The target is an EthD domain-containing protein from Actinomycetes.

Target sequence: MTNAIMVVKTNPVGGREDEFNAWYSGQHVPEILRVPGFVGARRYVALDQPVDDGGDAGFRYVAIYEIEGPVPDALAALGAAGIEPSPAMDERTSVAVYTTFPPKP

Starting nanobody, numbered sequentially along the chain: QVQLVESGGGLVRPGGSLRLSCAASGSSRPIFQMGWYRQAPGKQRELVARIILDVSTDYADSVKGRFTISRDNAKNAVYLQMNSLKPEDTAVYYCNAQLFFNPKPEYWGQGTQVTVSS

Predicted structure:
């Protein structure tokens, strides 16, 4: 049963969007799903061109990963997996982890 | 690119306490993991404590129950509260950071000296 999500916001490097999407969907997502605790993933693309205001806005792509079991264990396993980004992914990223609401006591 | 600046080291008597701070700047990518390593003269650098985001911690057995790592993600800062210090804790303490989805290159601070002696 999913008890948390990891929300990752990214952009392609300019001119490399096709390469970025092929890598992200074909390699990156499967790599993360092999990490213990990561049990599902879905990618989204912005309906409109995002406004870059220096915060969490300005990202064209979102990946949402479902986490099952203890979140600290899943995150430790993710760190140990040594997963590297593609050069087609822009360096600016946003990552956040959310738990179920209401929070588990 | 990423710069790590440590502070809080010093000389303290056995049983005393110190709090180390490390601030990161210059990162365009979220910092996935921050931690503290230490190196005593003639010994290899060893992990002391690390924290992933602010939810997952790992400690060396020799410091469990005495040291506490914490992180302020808004400030990109990590802290090490060191209690019940022993002479064996004498070392240079290094801050370390790894960026999300790229465990290399690792970034290291310049180190801060902690000396525990009578």
């Amino acid at each position: 049963m999913t008890n948390a999500i990891m929300v990752v916001k990214t952009n392609p490097v300019g001119g490399r969007e096709d390469e970025f999407n092929a890598w992200y969907s074909g390699q990156h997502v499967p790599e993360i799903l092999r990490v213990p605790g990561f049990v599902g993933a879905r990618r989204y693309v912005a309906l409109d061109q995002p406004v870059d205001d220096g915060g969490d806005a300005g990202f064209r792509y979102v990946a949402i990963y479902e986490i099952e079991g203890p979140v600290p264990d899943a995150l430790a396993a993710l760190g140990a997996a040594g997963i590297e980004p593609s050069p087609a992914m822009d360096e600016r990223t946003s990552v956040a982890v959310y738990t179920t609401f209401p929070p588990k006591p | 690119q990423v710069q790590l600046v440590e502070s809080g080291g010093g000389l303290v008597r056995p049983g005393g306490s110190l709090r180390l701070s490390c601030a990161a700047s210059g990162s365009s990518r979220p910092i996935f993991q921050m931690g503290w390593y230490r190196q005593a003269p003639g010994k290899q650098r060893e992990l002391v404590a690390r924290i992933i985001l602010d939810v997952s911690t790992d400690y060396a057995d020799s410091v469990k129950g005495r040291f506490t790592i914490s992180r302020d993600n808004a400030k990109n800062a990590v802290y090490l509260q060191m209690n019940s210090l022993k002479p064996e804790d004498t070392a240079v303490y290094y801050c370390n950071a790894q960026l999300f989805f790229n465990p290399k290159p690792e970034y290291w601070g310049q180190g801060t000296q902690v000396t525990v002696s009578s």

All structures and binding outcomes here are computed predictions, not measurements.

## Candidate 1

Carrying S to R at position 28 and N to D at 102, the binder is predicted to bind better than the starting baseline. In CDR1, R28 replaces serine's hydrogen bond to target E91 with a salt bridge, rests against target R92 and makes a backbone hydrogen bond with target T93. D102 in CDR3 has no lasting contact, though neither change is tested alone. Both carry forward.

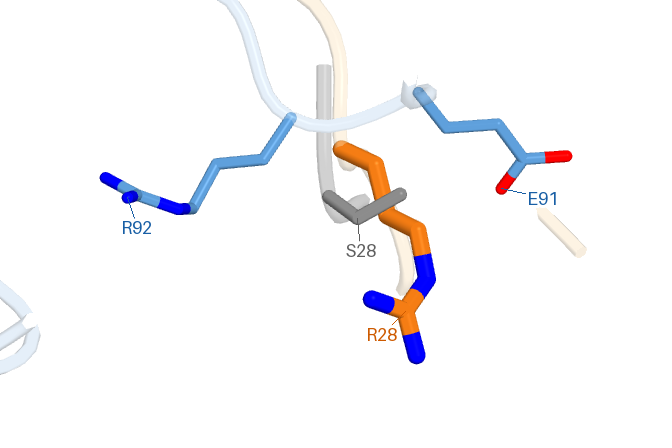
S to R at position 28 near target E91 and R92, with the old side chain gray, the new one orange and target residues blue. The close-ups each come from a single predicted structure, whose polar contacts are dashed; the discussion ignores those that don't recur across predictions.

## Candidate 2

With R to L at position 28, predicted binding is about the same as the baseline's. Leucine loses the salt bridge but still touches target E91 and keeps the backbone bond to T93, suggesting that backbone pairing matters more here than charge. R28 stays.

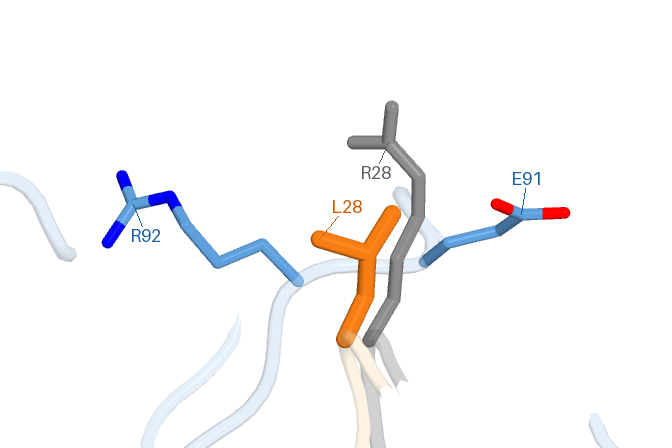
R to L at position 28, beside target E91 and R92.

## Candidate 3

Substituting F to L at both 100 and 101 pushes predicted binding sharply downward. In the baseline, these CDR3 rings cover target H28, I32, L78, I83 and V95. The smaller leucines may underfill this mostly hydrophobic surface, but the candidate cannot be placed reliably enough to tell.

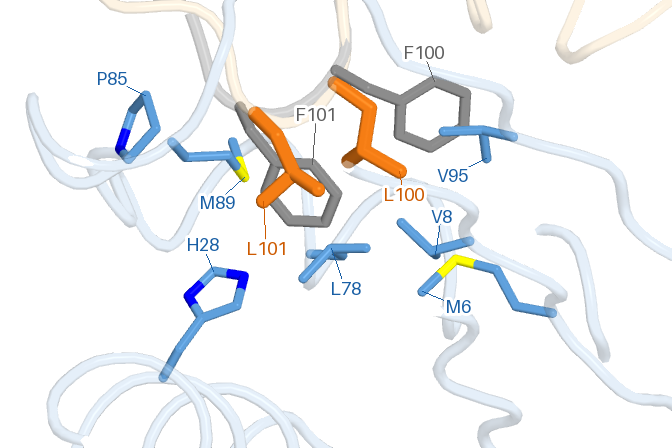
F to L at positions 100 and 101, near target H28, L78 and V95.

## Candidate 4

Carrying P to A at position 30 and P to T at 105, the binder is expected to outperform the baseline. A30 stays against target strand residues S94 and V95 and adds a backbone hydrogen bond to T93, plausibly because alanine has the amide hydrogen that proline lacks. Position 105 makes no persistent contact either way. Both substitutions are kept, although R28's salt bridge disappears.

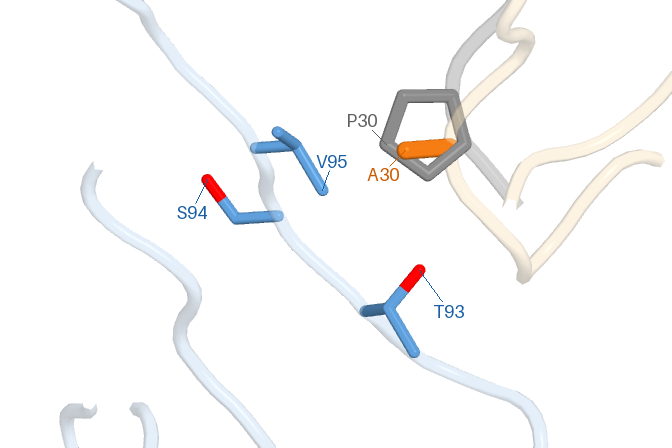
P to A at position 30, along target T93, S94 and V95.

## Candidate 5

With R to L at position 29 and S to N at 56, the binder is modelled as far weaker than the baseline. Beforehand, R29 touches target T93, and S56 in CDR2 touches target P72. No dependable binding geometry emerges, so the contacts cannot say which substitution is responsible.

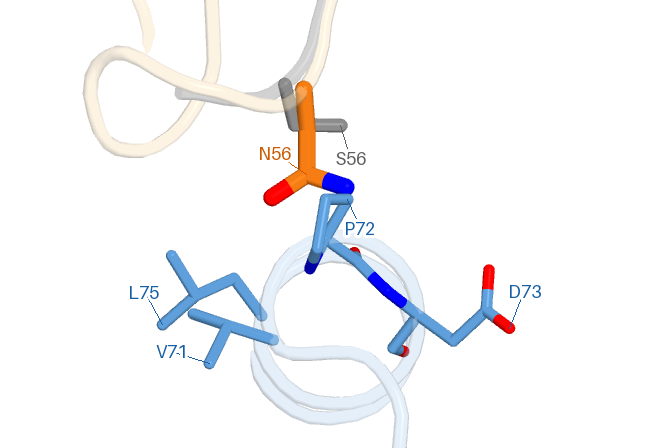
S to N at position 56, overlaid on the baseline pose near target V71, P72, D73 and L75.

## Candidate 6

Together, F to W at position 32 and L to R at 53 lower predicted binding. W32 leaves target G79 and reaches M6, L75 and V95. R53 hydrogen-bonds to the backbone of target V95 but gives up leucine's contacts with L75 and V97. A charge on this nonpolar patch may be costly, as may the larger ring.

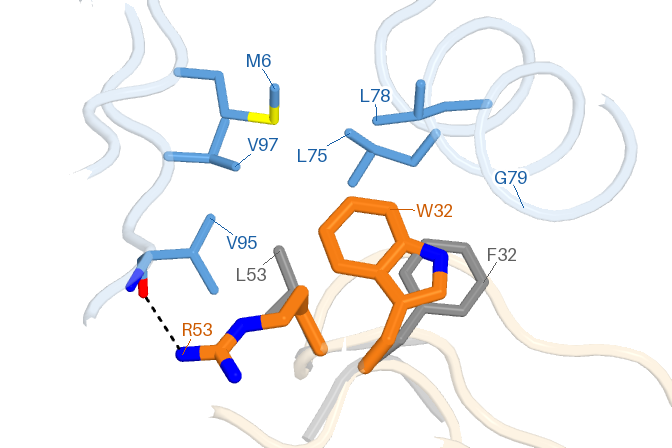
F to W at position 32 and L to R at 53, among target M6, L75, G79, V95 and V97.

## Candidate 7

Carrying V to I at position 55, the binder is predicted to bind better than the baseline. Valine only grazes target helix residues P72 and L75, whereas isoleucine settles against both and reaches target V71 and V97. The extra carbon probably fills a hydrophobic gap, and I55 joins the baseline.

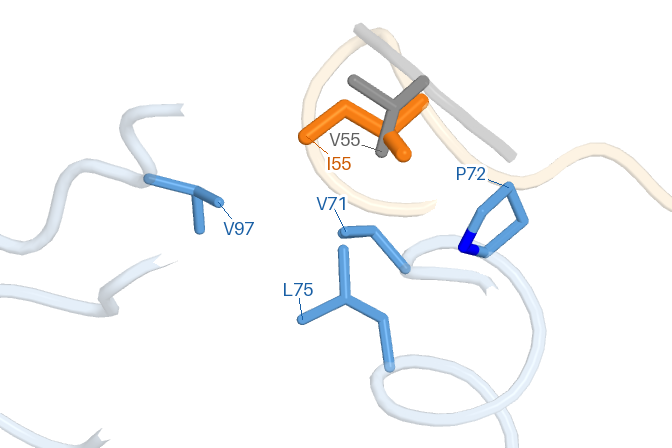
V to I at position 55, with target V71, P72, L75 and V97.

## Candidate 8

With F to W at position 100, the binder is expected to be weaker than the baseline. Tryptophan keeps the contact with target V95 and adds M6 and L78, while binder I52 loses target A76. The contacts, mostly gains, do not explain the decline.

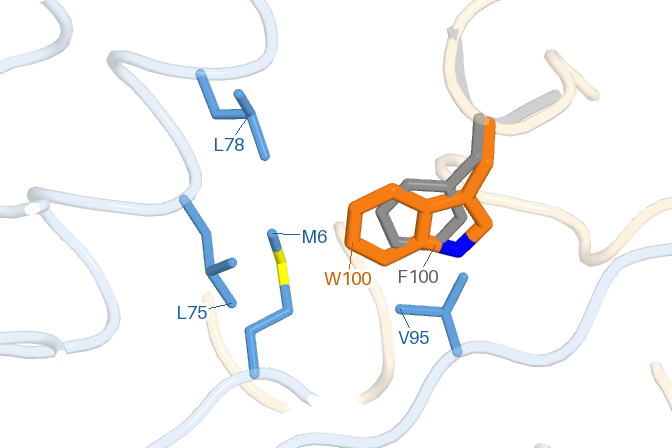
F to W at position 100, near target M6, L75, L78 and V95.

## Candidate 9

Substituting F to Y at position 32 and S to A at 56 pushes predicted binding upward. Y32 hydrogen-bonds to the backbone of target L75 and G79, so its hydroxyl appears to suit the helix's exposed polar groups. A56 still touches target P72 but loses serine's hydrogen bond there. The pair carries forward, with its separate effects unresolved.

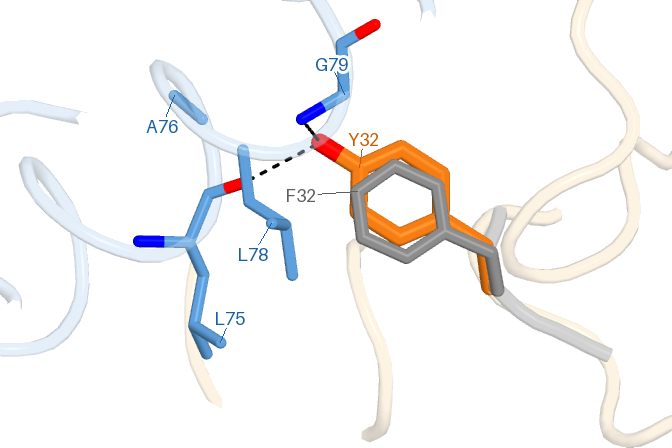
F to Y at position 32, beside target L75, A76, L78 and G79.

## Candidate 10

Carrying F to P at position 101, the binder is computed to bind worse than the baseline. Proline keeps target H28 but trades I32, L78 and I83 for loop residues P85 and M89. Binder F100 also loses target L78. Leaving that hydrophobic patch uncovered is a likely cost.

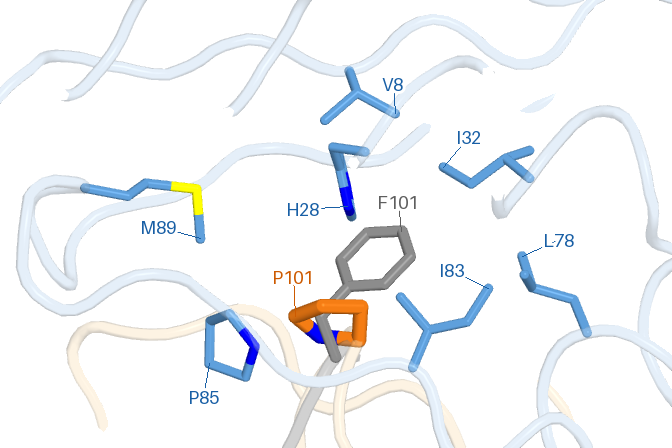
F to P at position 101, among target H28, I32, L78, I83, P85 and M89.

## Candidate 11

With F to W at position 100 and P to L at 103, the binder is predicted to be far weaker than the baseline. W100 again reaches target M6, while L103 exchanges proline's contacts with target G82, I83 and E84 for G79. Binder F101 loses target I32 and L78, perhaps because the two large neighboring rings compete for room.

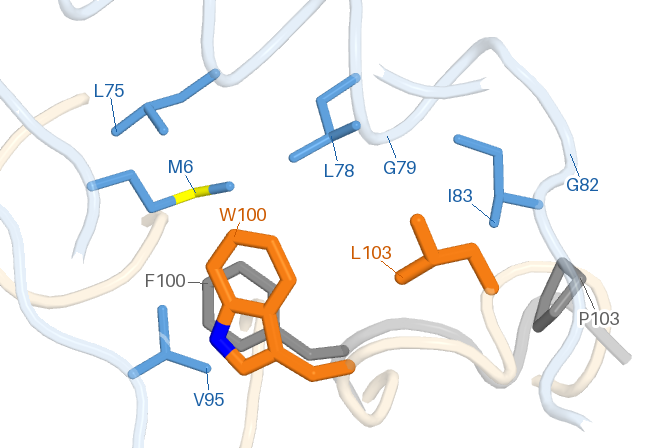
F to W at position 100 and P to L at 103, near target M6, L78, G79, G82 and I83.

## Candidate 12

Combining Y to F at position 32, I to T at 55, F to G at 101 and P to I at 103 drives predicted binding far down, with no reliable placement on the target. The changes remove the hydroxyl that bonds to the target helix, shrink two hydrophobic contact residues and replace the proline lying against target G82 to E84. Any of these could contribute.

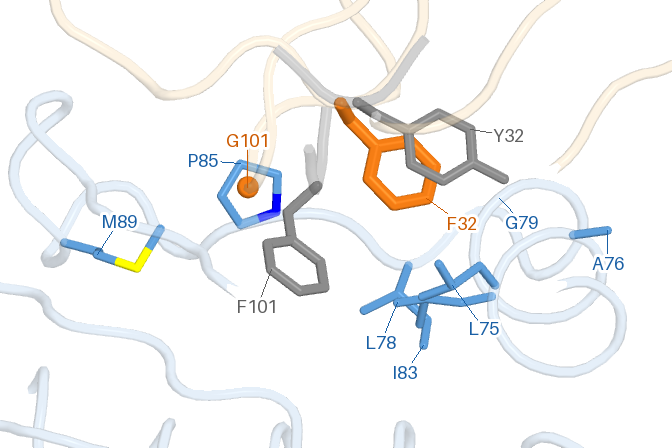
F to G at position 101 and Y to F at 32, near target L75, L78, G79 and I83.

## Candidate 13

Carrying Q to I at position 33, F to W at 100, F to P at 101 and P to L at 103, the binder is predicted to bind better than the baseline. W100 now spans target V8, I32, L78, T93 and V95, while P101 meets target P85 and M89. I33 and L103 only brush the target. All four are adopted.

Separately, W100 and P101 each lower predicted binding. Together, proline may free the space that tryptophan needs to take over target I32 from F101, although contributions from I33 and L103 cannot be excluded.

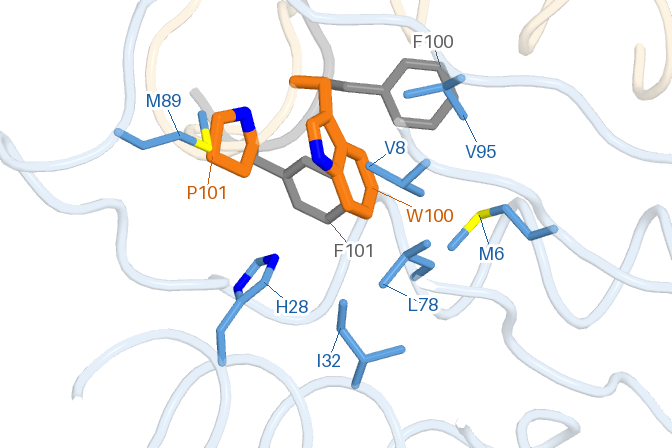
F to W at position 100 and F to P at 101, among target V8, I32, L78, M89 and V95.

## Candidate 14

With R to Y at position 28, L to D at 53, D to K at 102 and L to F at 103, the binder is expected to be much weaker than the baseline. Its position on the target is uncertain. Plausible costs include losing R28's salt bridge, now with target D52, and putting a carboxylate where L53 meets hydrophobic target L75 and V95.

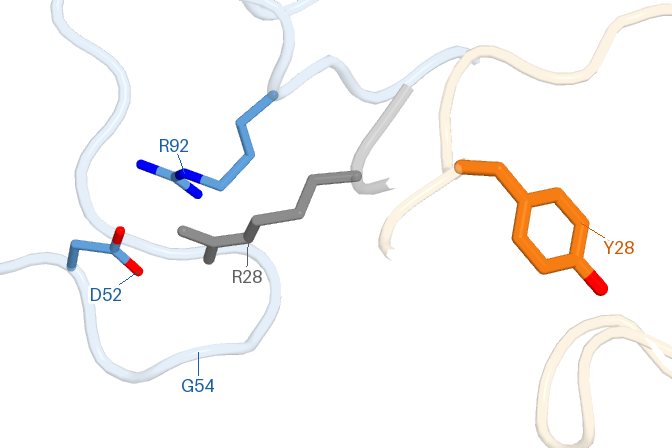
R to Y at position 28, overlaid on the baseline pose near target D52, G54 and R92.

## Candidate 15

Substituting R to S at position 28, A to P at 30, W to F at 100 and P to H at 101 moves predicted binding downward. H101 gains a hydrogen bond to target H28, but positions 28 and 30 lose theirs to target T93, and F100 misses target I32 and L78. Those losses probably outweigh the gain.

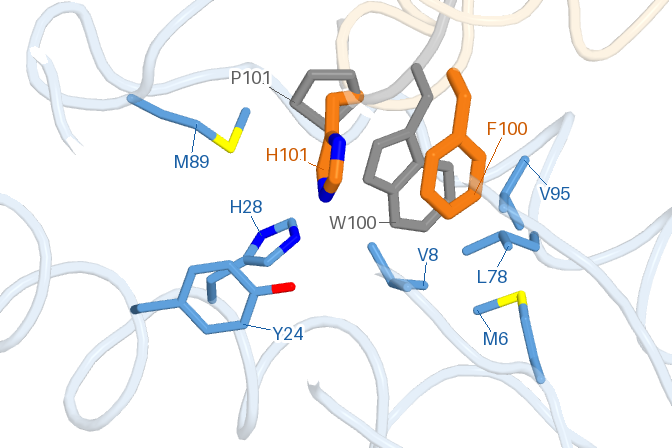
W to F at position 100 and P to H at 101, near target M6, V8, H28, M89 and V95.

## Candidate 16

Carrying R to Y at position 28, Y to T at 32, I to P at 52 and A to V at 56, the binder is modelled to bind far worse than the baseline. R28 normally pairs with target D52, and the other three line the target helix from P72 to G79. Disturbing that face may be the cause, but there is no trustworthy structure to check.

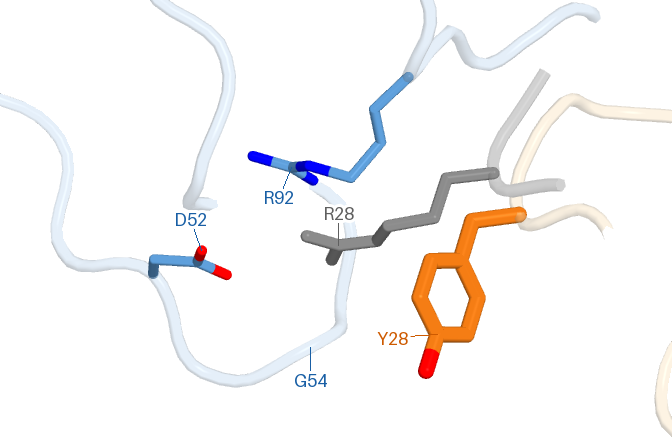
R to Y at position 28, beside target D52, G54 and R92.

## The best design

Candidate 13 is the best overall, with predicted binding far above the starting nanobody's and a confidently modelled interface.

Its sequence: QVQLVESGGGLVRPGGSLRLSCAASGSRRAIYIMGWYRQAPGKQRELVARIILDIATDYADSVKGRFTISRDNAKNAVYLQMNSLKPEDTAVYYCNAQLWPDLKTEYWGQGTQVTVSS

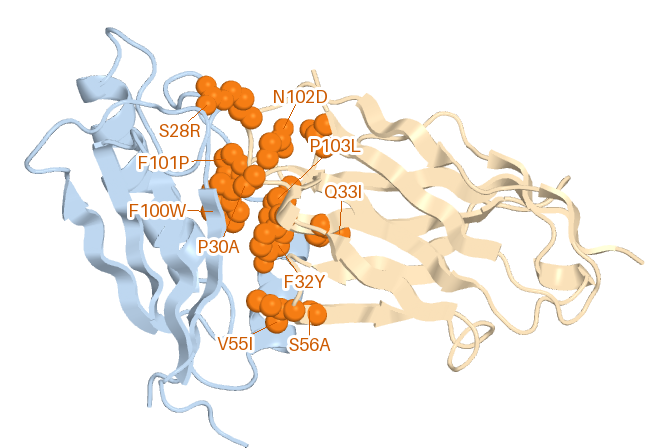
The whole complex, with the target pale blue, the binder pale orange and side chains that differ from the start as orange spheres.

## What the target wants

In CDR1, the predictions favor a backbone at positions 28 to 30 that hydrogen-bonds to target E91 and T93, with alanine rather than proline at 30. Arginine and leucine do equally well at 28 where compared. Along the target helix and neighboring strand, they favor tyrosine at 32, aliphatic residues at 52 and 53, and a small residue at 56. Isoleucine at 55 is the only gain isolated by a single substitution.

In CDR3, they favor aromatic coverage of target I32, L78 and V95, either from F100 with F101 or, in the best design, from W100 with P101 alongside I33 and L103. Positions 100 and 101 are best varied together. The predictions argue against removing both aromatics, introducing W100 or P101 alone, and placing a charge at 53, though that last warning rests only on combined substitutions.